Point mutants of a minibinder against hemolysin

The target is hemolysin from Hyphomicrobiales.

Target sequence: MSDFSTRSASEATKEQDGSSSEEGSSPQRSSAAHKPQSSFWARAARILKPAGGNLREDIADALMSDRAAEEAFSAEERAMLHNILRFREVRVEDVMVPRSDIHAVDVETSIGELMTLFQQTGHSRMPVYCDTLDDPRGMVHIRDLLSYITLKALNGNGLDLACVDLGVTLEEAGIIRSILFVPPSMQASDLLARMQAARTQMALVIDEYGGTDGLVSHEDIVEMVVGDIEDEHDKEEALVTRVSQDVYLADARIELEEIAEVIGPDFDISAEIDEVDTLGGLLSTAIGRVPQRGEVVQAVAGFELHILDADPRRVKKVRITRMAPIAKRLQEGADLQTVGSGQGK

Starting binder sequence: MTKSEKYFAQLLLLAIQILLAPSVGKTSDSVDGYKDDDGDYIVEFTFTDMETGEIVIERYVVDEEDFDQIYAIVKLVYDVFNGNLDDDN

Predicted complex (target, then binder):
């Protein structure tokens, strides 16, 4: 929003510095070729096709350790770049709203009831089902509801809401749109591509048996890219990021006490805390060796720890997934209870 | 170079074109993705040079296997950066 406009003003200041001390008005005054920033971009430009060696490390070094990168990008921009580099590691099931938290409506819901639900939940869209969410029929958008009501209320002298039959069902009103269906194992980036191609901003996550596991909106994907942003002057990277209610991405260097505070008391490390200091140490100790990329380790009861990145000497990145206990307690009314919102403590 | 490293390199380079446009005096007017007549997969940026008003078009070739994902993310970065998030379906 307006934050990007403010950033443009600060970049104009950099141009003034660049022009004041150059003795040679080189005809190629294009770009900051005379500054460390141009060296960074020269390295970045050589990355597309083909590249050898450790390209990821070169990119990371350029973004994280180079003072020119800090001058070229705001904290928000660096966070965005960091988030998009991790985006392929995220699956749809990692970011979906689990079934128990979905706000959805039956096809036989009246438009009057739907108005109330939209007002109470604050959502712009809801899935539509017949009988259960395992028989999804599409989605409904608040703008279509508004358009329907407006059309039915219109007369020669303006809008007369008394003319609108609020007892008409969603099905009878004809305002149900199609919705995407995707598997939980799909990469979030693939879902984004599907949404853009289909011009659809909502997908239901369907298991191999046809049951609904969850819901992903375009807004949920946007949040992964934007994320929470630290103060622009405090540029420390978080060693753990909460991807969803039950999924975390962590650097293996994180201290066990810190990760336990972030995840909660059900992440029980009490037996290990005196012997190991870090998440990586816990994993290596649990299996007696350094685990490889792609391994899944259950070093903590109730959690799966998926090794996203490792080398022979240490674990680097881990995805931590809470296995299924708390979502069931909220399942009964969470999608409708979020109507009361703030109640979900 | 691994496929994963190639993916990250392409994604990063394209995203940077969006984020750095203001610092080189350009506005980002649009981003498009398509397969050209030669069979290459293209991400195309349209910029306006803020000093001259000239339209600048830059085209980048992206690997076929990564194109859908890369263009989707680049389009999202563009929309977020320019405030073009569309609420209507």
């Amino acid at each position: 929003m307006s934050d990007f406009s403010t950033r443009s003003a600060s970049e104009a200041t950099k141009e003034q510095d660049g022009s004041s001390s150059e003795e040679g008005s080189s005809p190629q005054r294009s770009s900051a070729a005379h500054k460390p920033q141009s060296s960074f971009w020269a390295r970045a430009a050589r990355i597309l096709k083909p590249a050898g060696g450790n390209l990821r490390e070169d990119i990371a070094d350029a973004l994280m350790s180079d003072r020119a990168a800090e001058e070229a990008f705001s904290a928000e921009e660096r966070a965005m770049l960091h988030n998009i580099l991790r985006f392929r590691e995220v699956r749809v099931e990692d970011v979906m709203v689990p079934r128990s938290d979905i706000h959805a409506v039956d096809v036989e819901t009246s438009i009057g009831e739907l108005m109330t639900l939209f007002q109470q939940t604050g959502h712009s869209r809801m899935p539509v089902y017949c009988d259960t969410l395992d028989d999804p029929r599409g989605m409904v958008h608040i703008r279509d509801l508004l358009s329907y009501i407006t059309l039915k209320a219109l007369n020669g002298n303006g809008l007369d809401l008394a003319c609108v039959d609020l007892g008409v069902t969603l099905e009878e009103a004809g305002i149900i749109r199609s919705i995407l269906f995707v598997p939980p194992s799909m990469q979030a980036s693939d879902l984004l591509a599907r949404m853009q191609a289909a011009r659809t901003q909502m997908a239901l996550v369907i298991d191999e048996y046809g049951g609904t596991d969850g819901l992903v909106s375009h807004e949920d994907i946007v949040e992964m890219v934007v994320g929470d942003i630290e103060d622009e002057h405090d540029k420390e990277e978080a060693l753990v990021t909460r991807v969803s209610q039950d999924v975390y991405l962590a650097d293996a260097r994180i201290e066990l006490e810190e990760i336990a505070e972030v995840i909660g008391p059900d992440f029980d490390i009490s037996a290990e805390i005196d012997e190991v200091d870090t998440l990586g140490g816990l994993l290596s100790t649990a299996i007696g060796r350094v685990p490889q990329r792609g391994e899944v380790v259950q070093a903590v009861a109730g959690f799966e720890l998926h090794i996203l990145d490792a080398d022979p000497r240490r674990v680097k990145k881990v995805r931590i997934t809470r296995m299924a206990p708390i979502a069931k307690r909220l399942q009964e009314g969470a999608d409708l209870q979020t109507v009361g919102s703030g109640q979900g403590k | 170079m691994t496929k994963s490293e190639k993916y990250f390199a392409q994604l990063l380079l394209l995203a940077i074109q969006i984020l750095l446009a203001p610092s080189v005096g350009k506005t980002s007017d649009s981003v498009d993705g398509y397969k050209d007549d030669d069979g290459d997969y293209i991400v195309e940026f349209t910029f306006t040079d803020m000093e001259t008003g000239e339209i600048v078009i830059e085209r980048y070739v992206v690997d076929e296997e990564d194109f859908d994902q890369i263009y989707a993310i680049v389009k999202l970065v563009y929309d977020v950066f320019n405030g073009n998030l569309d609420d209507d379906n």

All structures and binding outcomes here are computed predictions, not measurements.

After D88E, the binder is predicted to hold the target about as tightly as the starting design does. Asp88, in a loop at the binder's C-terminal end, rests against target Arg143 and forms a salt bridge with it. Glutamate keeps the charge but reaches farther, and in a shifted pose it only grazes target Arg143 and Gln201, while binder Leu13 picks up target Ala44. The salt bridge seems dispensable, or its loss is offset. The starting design remains the current lead.

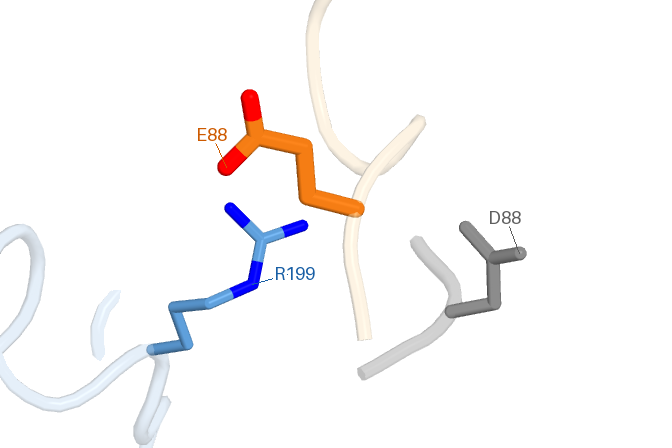
D88E near target Arg199, with the old binder laid onto the new pose, the old side chain in gray, the new one in orange and the target in blue. Dashes in these pictures mark polar contacts in a single prediction; the text follows the consensus of the predictions, so the two can differ.

Against the target, the V77I mutant is predicted to perform far worse than the current lead. Val77, in the binder's second helix, sits against target Met80. With isoleucine, no reliable bound arrangement emerges, so there are no new contacts to compare. Both side chains are hydrophobic and beta-branched, which suggests that the trouble is size and that even one extra carbon fits poorly. Val77 stays.

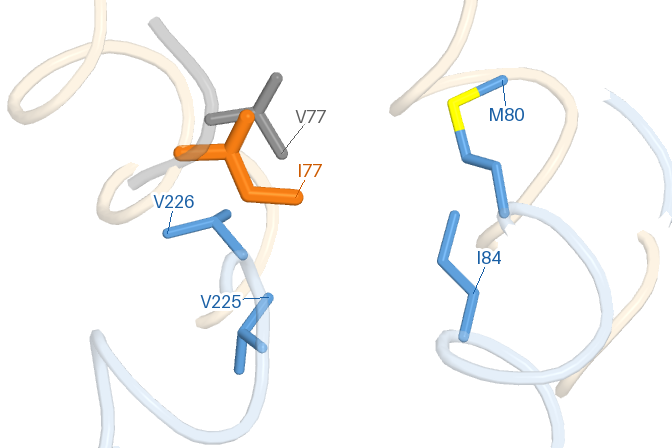
V77I with target Met80, Ile84, Val225 and Val226.

With K26F, the modelled binder grips the target more tightly. Lys26, on the binder's first strand, has no lasting contact with the target, whereas Phe26 lies against target Ser39, Phe40 and Arg43. An aromatic ring plausibly suits Phe40 and the flat face of Arg43 better than a flexible positive charge does. The pose also moves: binder Ile16, Gln17 and Leu20 gain target Ile59, Trp41 and Leu48, respectively, while binder Glu5 leaves target Leu55 and binder Phe8 leaves target Arg56. This mutant becomes the current lead.

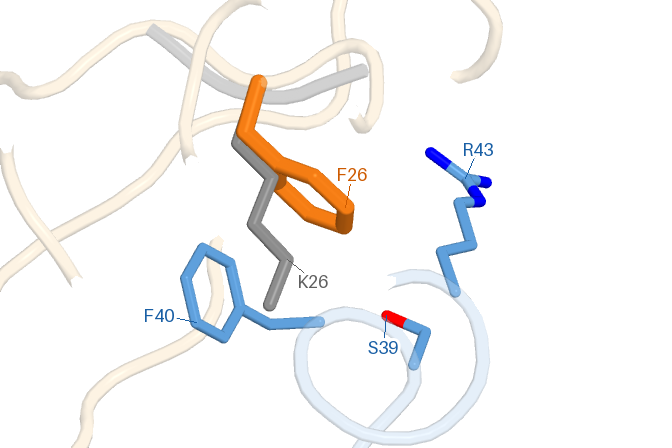
K26F with target Ser39, Phe40 and Arg43, the old binder superposed on the new pose.

For D63E, the predicted effect on binding is neutral. Asp63, in a binder loop, only brushes target Asp3, and the longer glutamate finds no steady partner. Elsewhere, binder Leu12, Ile73 and Val77 gain contact with target Leu81, Ser189 and Ile84, respectively, to no evident benefit. Keeping the same charge at the fringe of the interface probably changes little, and the mutation is not kept.

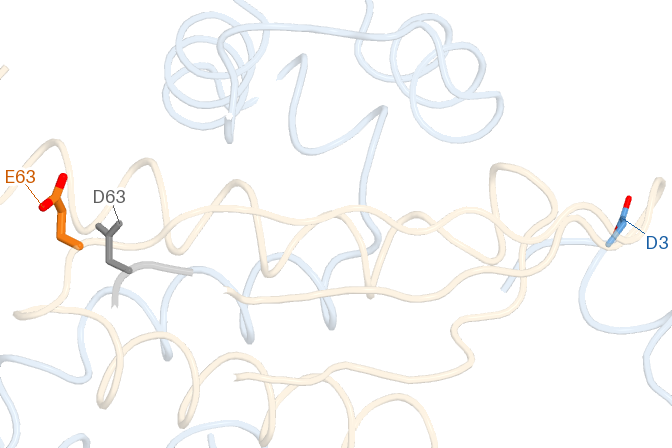
D63E with target Asp3.

Modelling suggests that, upon S23K, the binder gains affinity for the target. Ser23, near the end of the binder's first helix, scarcely reaches target Ile47. Lys23 lies along target Phe73 and forms a salt bridge with target Glu77. Lysine appears to suit both neighbours, offering a hydrocarbon stem to the ring and a positive tip to the carboxylate. The pose adjusts, and binder Val24 loses target Ala44. S23K joins K26F in the current lead.

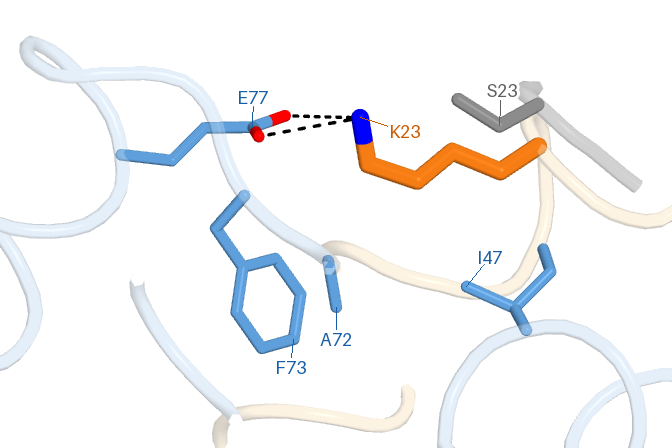
S23K with target Ile47, Ala72, Phe73 and Glu77.

After L76K, the binder is expected to hold the target far more loosely than the current lead does. Leu76, in the binder's second helix, nestles among target Leu192, Val222 and Val225. The lysine mutant cannot be placed on the target with confidence. The likely cause is that this hydrophobic patch would strip water from the charged amine without offering it a partner. Leu76 is retained.

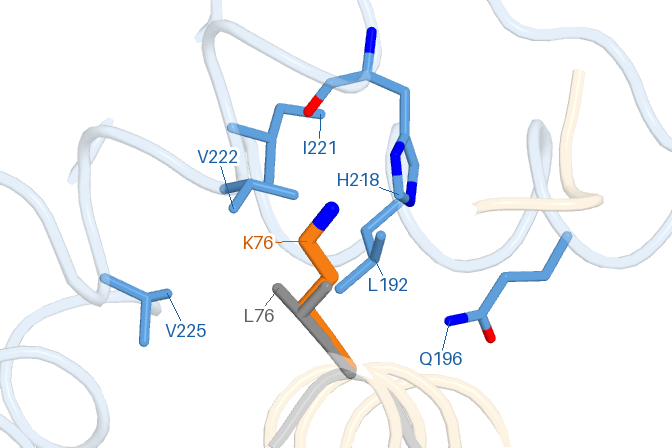
L76K laid onto the earlier design's pose, with target Leu192, Gln196, His218, Ile221, Val222 and Val225.

The Q17S mutant performs on par with the current lead in the predictions. Gln17, in the binder's first helix, touches target Phe40 and Trp41. The shorter serine keeps Phe40 but loses Trp41 as the pose shifts. Glutamine's reach to the tryptophan therefore seems to add little. The current lead is unchanged.

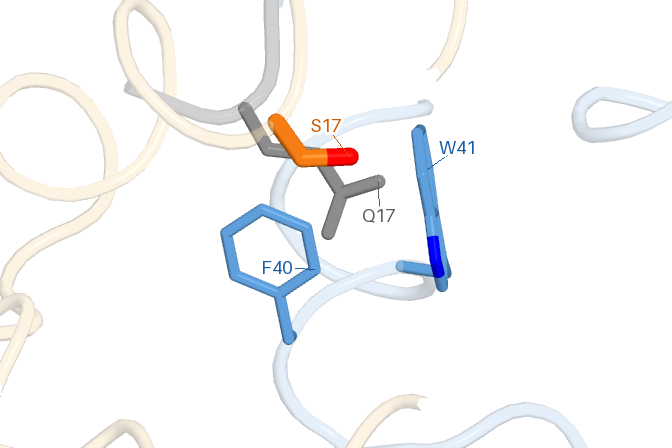
Q17S with target Phe40 and Trp41.

With A72N, computed binding is looser. Ala72, in the binder's second helix, fits against target Leu192 and Ala193 and makes a backbone hydrogen bond to target Gln196. Asn72 only skims target Ser189, Leu192 and Ala193, and the hydrogen bond is gone. In the altered pose, binder Gln69 loses its packing against target Ser189 and its hydrogen bond to target Asp190, and binder Leu19 leaves target Glu77. New contacts from binder Leu12 to target Ala60, and from binder Ala15 and Val77 to target Ile84, do not make up the difference. A larger, polar side chain probably prevents the close approach that alanine allows, and Ala72 stays.

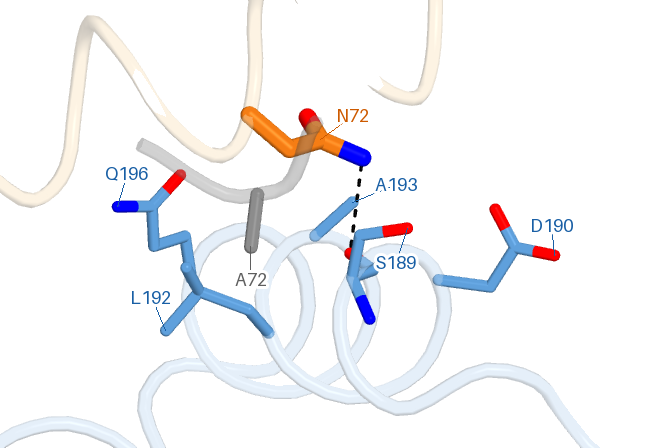
A72N with target Ser189, Asp190, Leu192, Ala193 and Gln196.

A9H is evaluated for its effect on binding, and the computed call is neutral. Ala9, in the binder's first helix, is just within reach of target Ala60. Histidine makes fuller contact with that residue, and binder Leu12 now meets it too. There is evidently room for a ring, but covering a small alanine may bury too little surface to matter. The mutation is set aside.

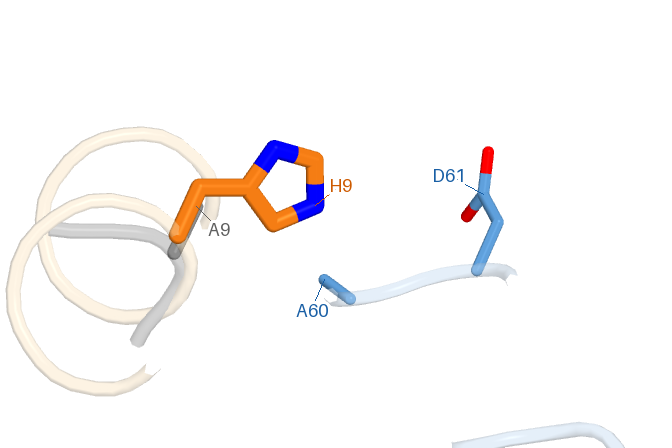
A9H with target Ala60 and Asp61.

Modelling suggests that the binder retains its affinity upon V61N. Val61, on the binder's third strand, makes only glancing contact with target Ser31, and asparagine has no persistent contact at all. The pose shifts and binder Val77 meets target Ile84. Position 61 appears too peripheral for a change from hydrophobic to polar to count, and the current lead keeps valine.

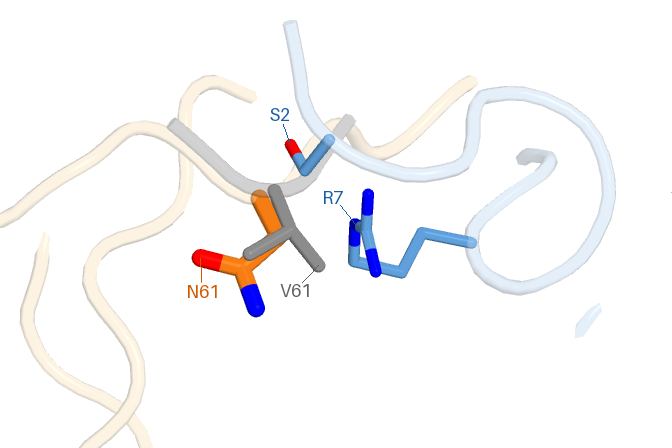
V61N with target Ser2 and Arg7.

After Y7H, the binder is predicted to hold the target more loosely than the current lead does. Tyr7, in the binder's first helix, leans on target Arg88. His7 keeps that contact and adds a hydrogen bond, but the pose changes, binder Asp66 loses its salt bridge to the same arginine, and binder Ile73 parts from target Ile84. Binder Leu11 and Val77 gain target Arg88 and Ile84, respectively. The new hydrogen bond seems to be worth less than the arrangement that tyrosine supports, so Tyr7 stays.

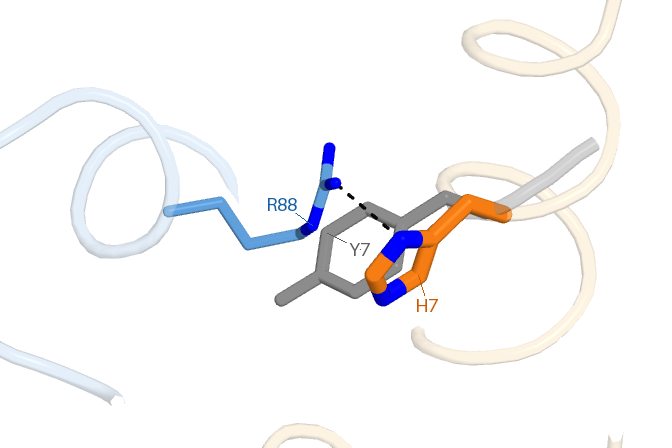
Y7H with target Arg88, the old binder superposed on the new pose.

Against the target, the F8Q mutant is predicted to perform better than the current lead. Phe8, in the binder's first helix, contacts target Leu85, and so does Gln8. The pose shifts, and binder Gln69 gains a hydrogen bond to target Ser189. The contacts at position 8 do not themselves explain the gain, though a slimmer, more flexible side chain may let the binder settle more favorably. F8Q is carried forward with S23K and K26F.

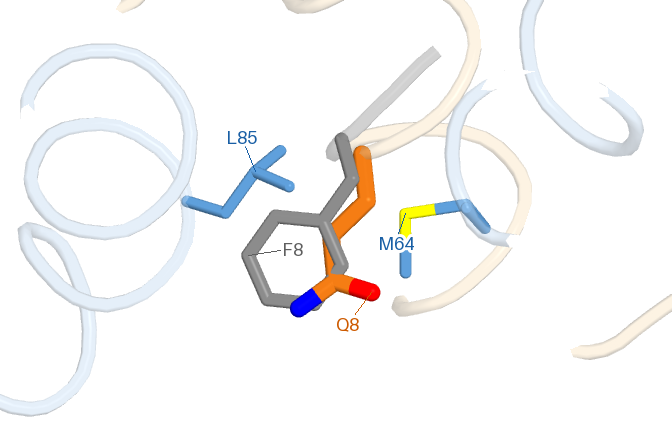
F8Q with target Met64 and Leu85.

With L13M, modelled binding is much like that of the current lead. Leu13, in the binder's first helix, lies against target Trp41. Methionine preserves this contact and, in a shifted pose, also reaches target Arg56. Either hydrophobic side chain seems adequate beside the tryptophan, and the mutation is not adopted.

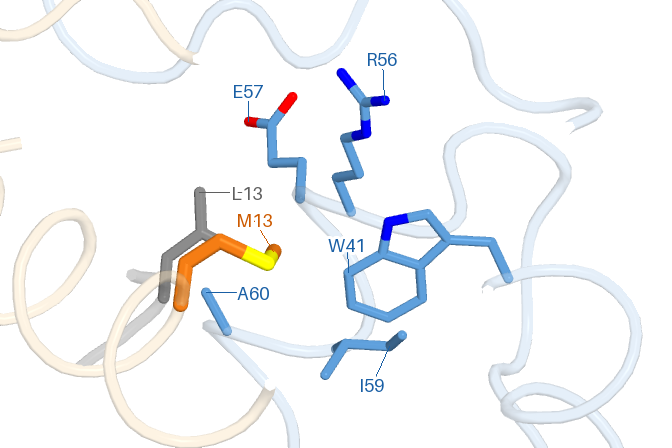
L13M with target Trp41, Arg56, Glu57, Ile59 and Ala60.

For L11Y, the predicted effect on binding is strongly unfavorable. Leu11, in the binder's first helix, fits against target Ile84 and Leu85. Tyr11 keeps Ile84 but trades Leu85 for target Phe87. The binder moves, its Leu12 leaves target Met64, and target Arg88 loses both the salt bridge from binder Asp66 and the hydrogen bond from binder Gln69. The ring is probably too bulky for this site and disturbs the nearby polar contacts. Leu11 stays.

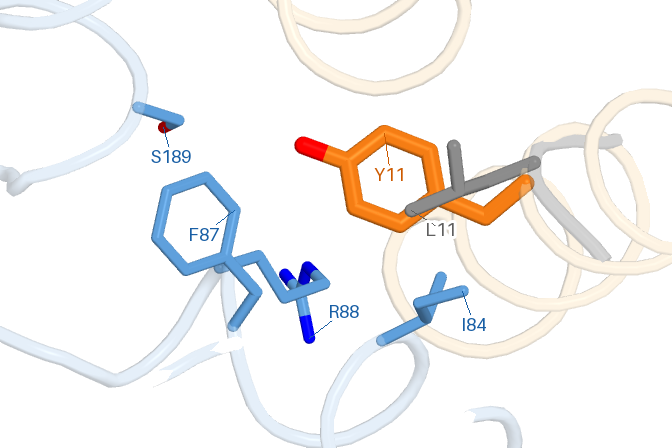
L11Y with target Ile84, Phe87, Arg88 and Ser189, the old binder superposed on the new pose.

The best design overall is F8Q/S23K/K26F. It is predicted to bind far better than the starting design, and its interface is modelled with confidence.

Final binder sequence: MTKSEKYQAQLLLLAIQILLAPKVGFTSDSVDGYKDDDGDYIVEFTFTDMETGEIVIERYVVDEEDFDQIYAIVKLVYDVFNGNLDDDN

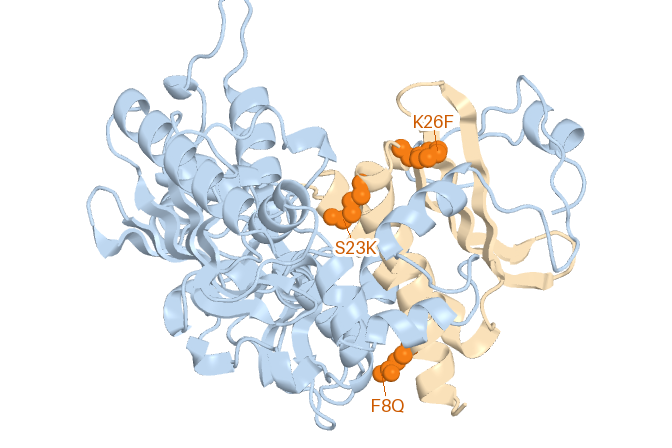
The whole final complex, with the target in pale blue, the binder in pale orange and the F8Q/S23K/K26F side chains as orange spheres.

The predictions favor a binder whose two helices lay closely fitted hydrophobic side chains on the target's helical surface. On the binder's first helix, Leu11, Leu12, Ile16, Leu19 and Leu20 cover a patch that includes target Leu63, Phe73, Leu81, Ile84 and Leu85. On the second, Ala72, Ile73, Leu76 and Val77 meet target Met80, Ile84, Phe87, Leu192, Val222 and Val225. Among the residues compared, binder positions 11 and 76 do best with leucine, 72 with alanine and 77 with valine.

Around this core, the predictions favor an aromatic ring at binder position 26 for target Phe40 and Arg43, lysine at 23 for target Phe73 and Glu77, and glutamine over phenylalanine at 8. They also favor keeping binder Tyr7, Asp66 and Gln69 engaged with target Arg88, with Gln69 also bonded to target Ser189 and Asp190. The mutations tried at binder positions 9, 13, 17, 61, 63 and 88 make little predicted difference. The changes to avoid are added bulk at 11, 72 or 77, a positive charge at 76, and histidine in place of tyrosine at 7.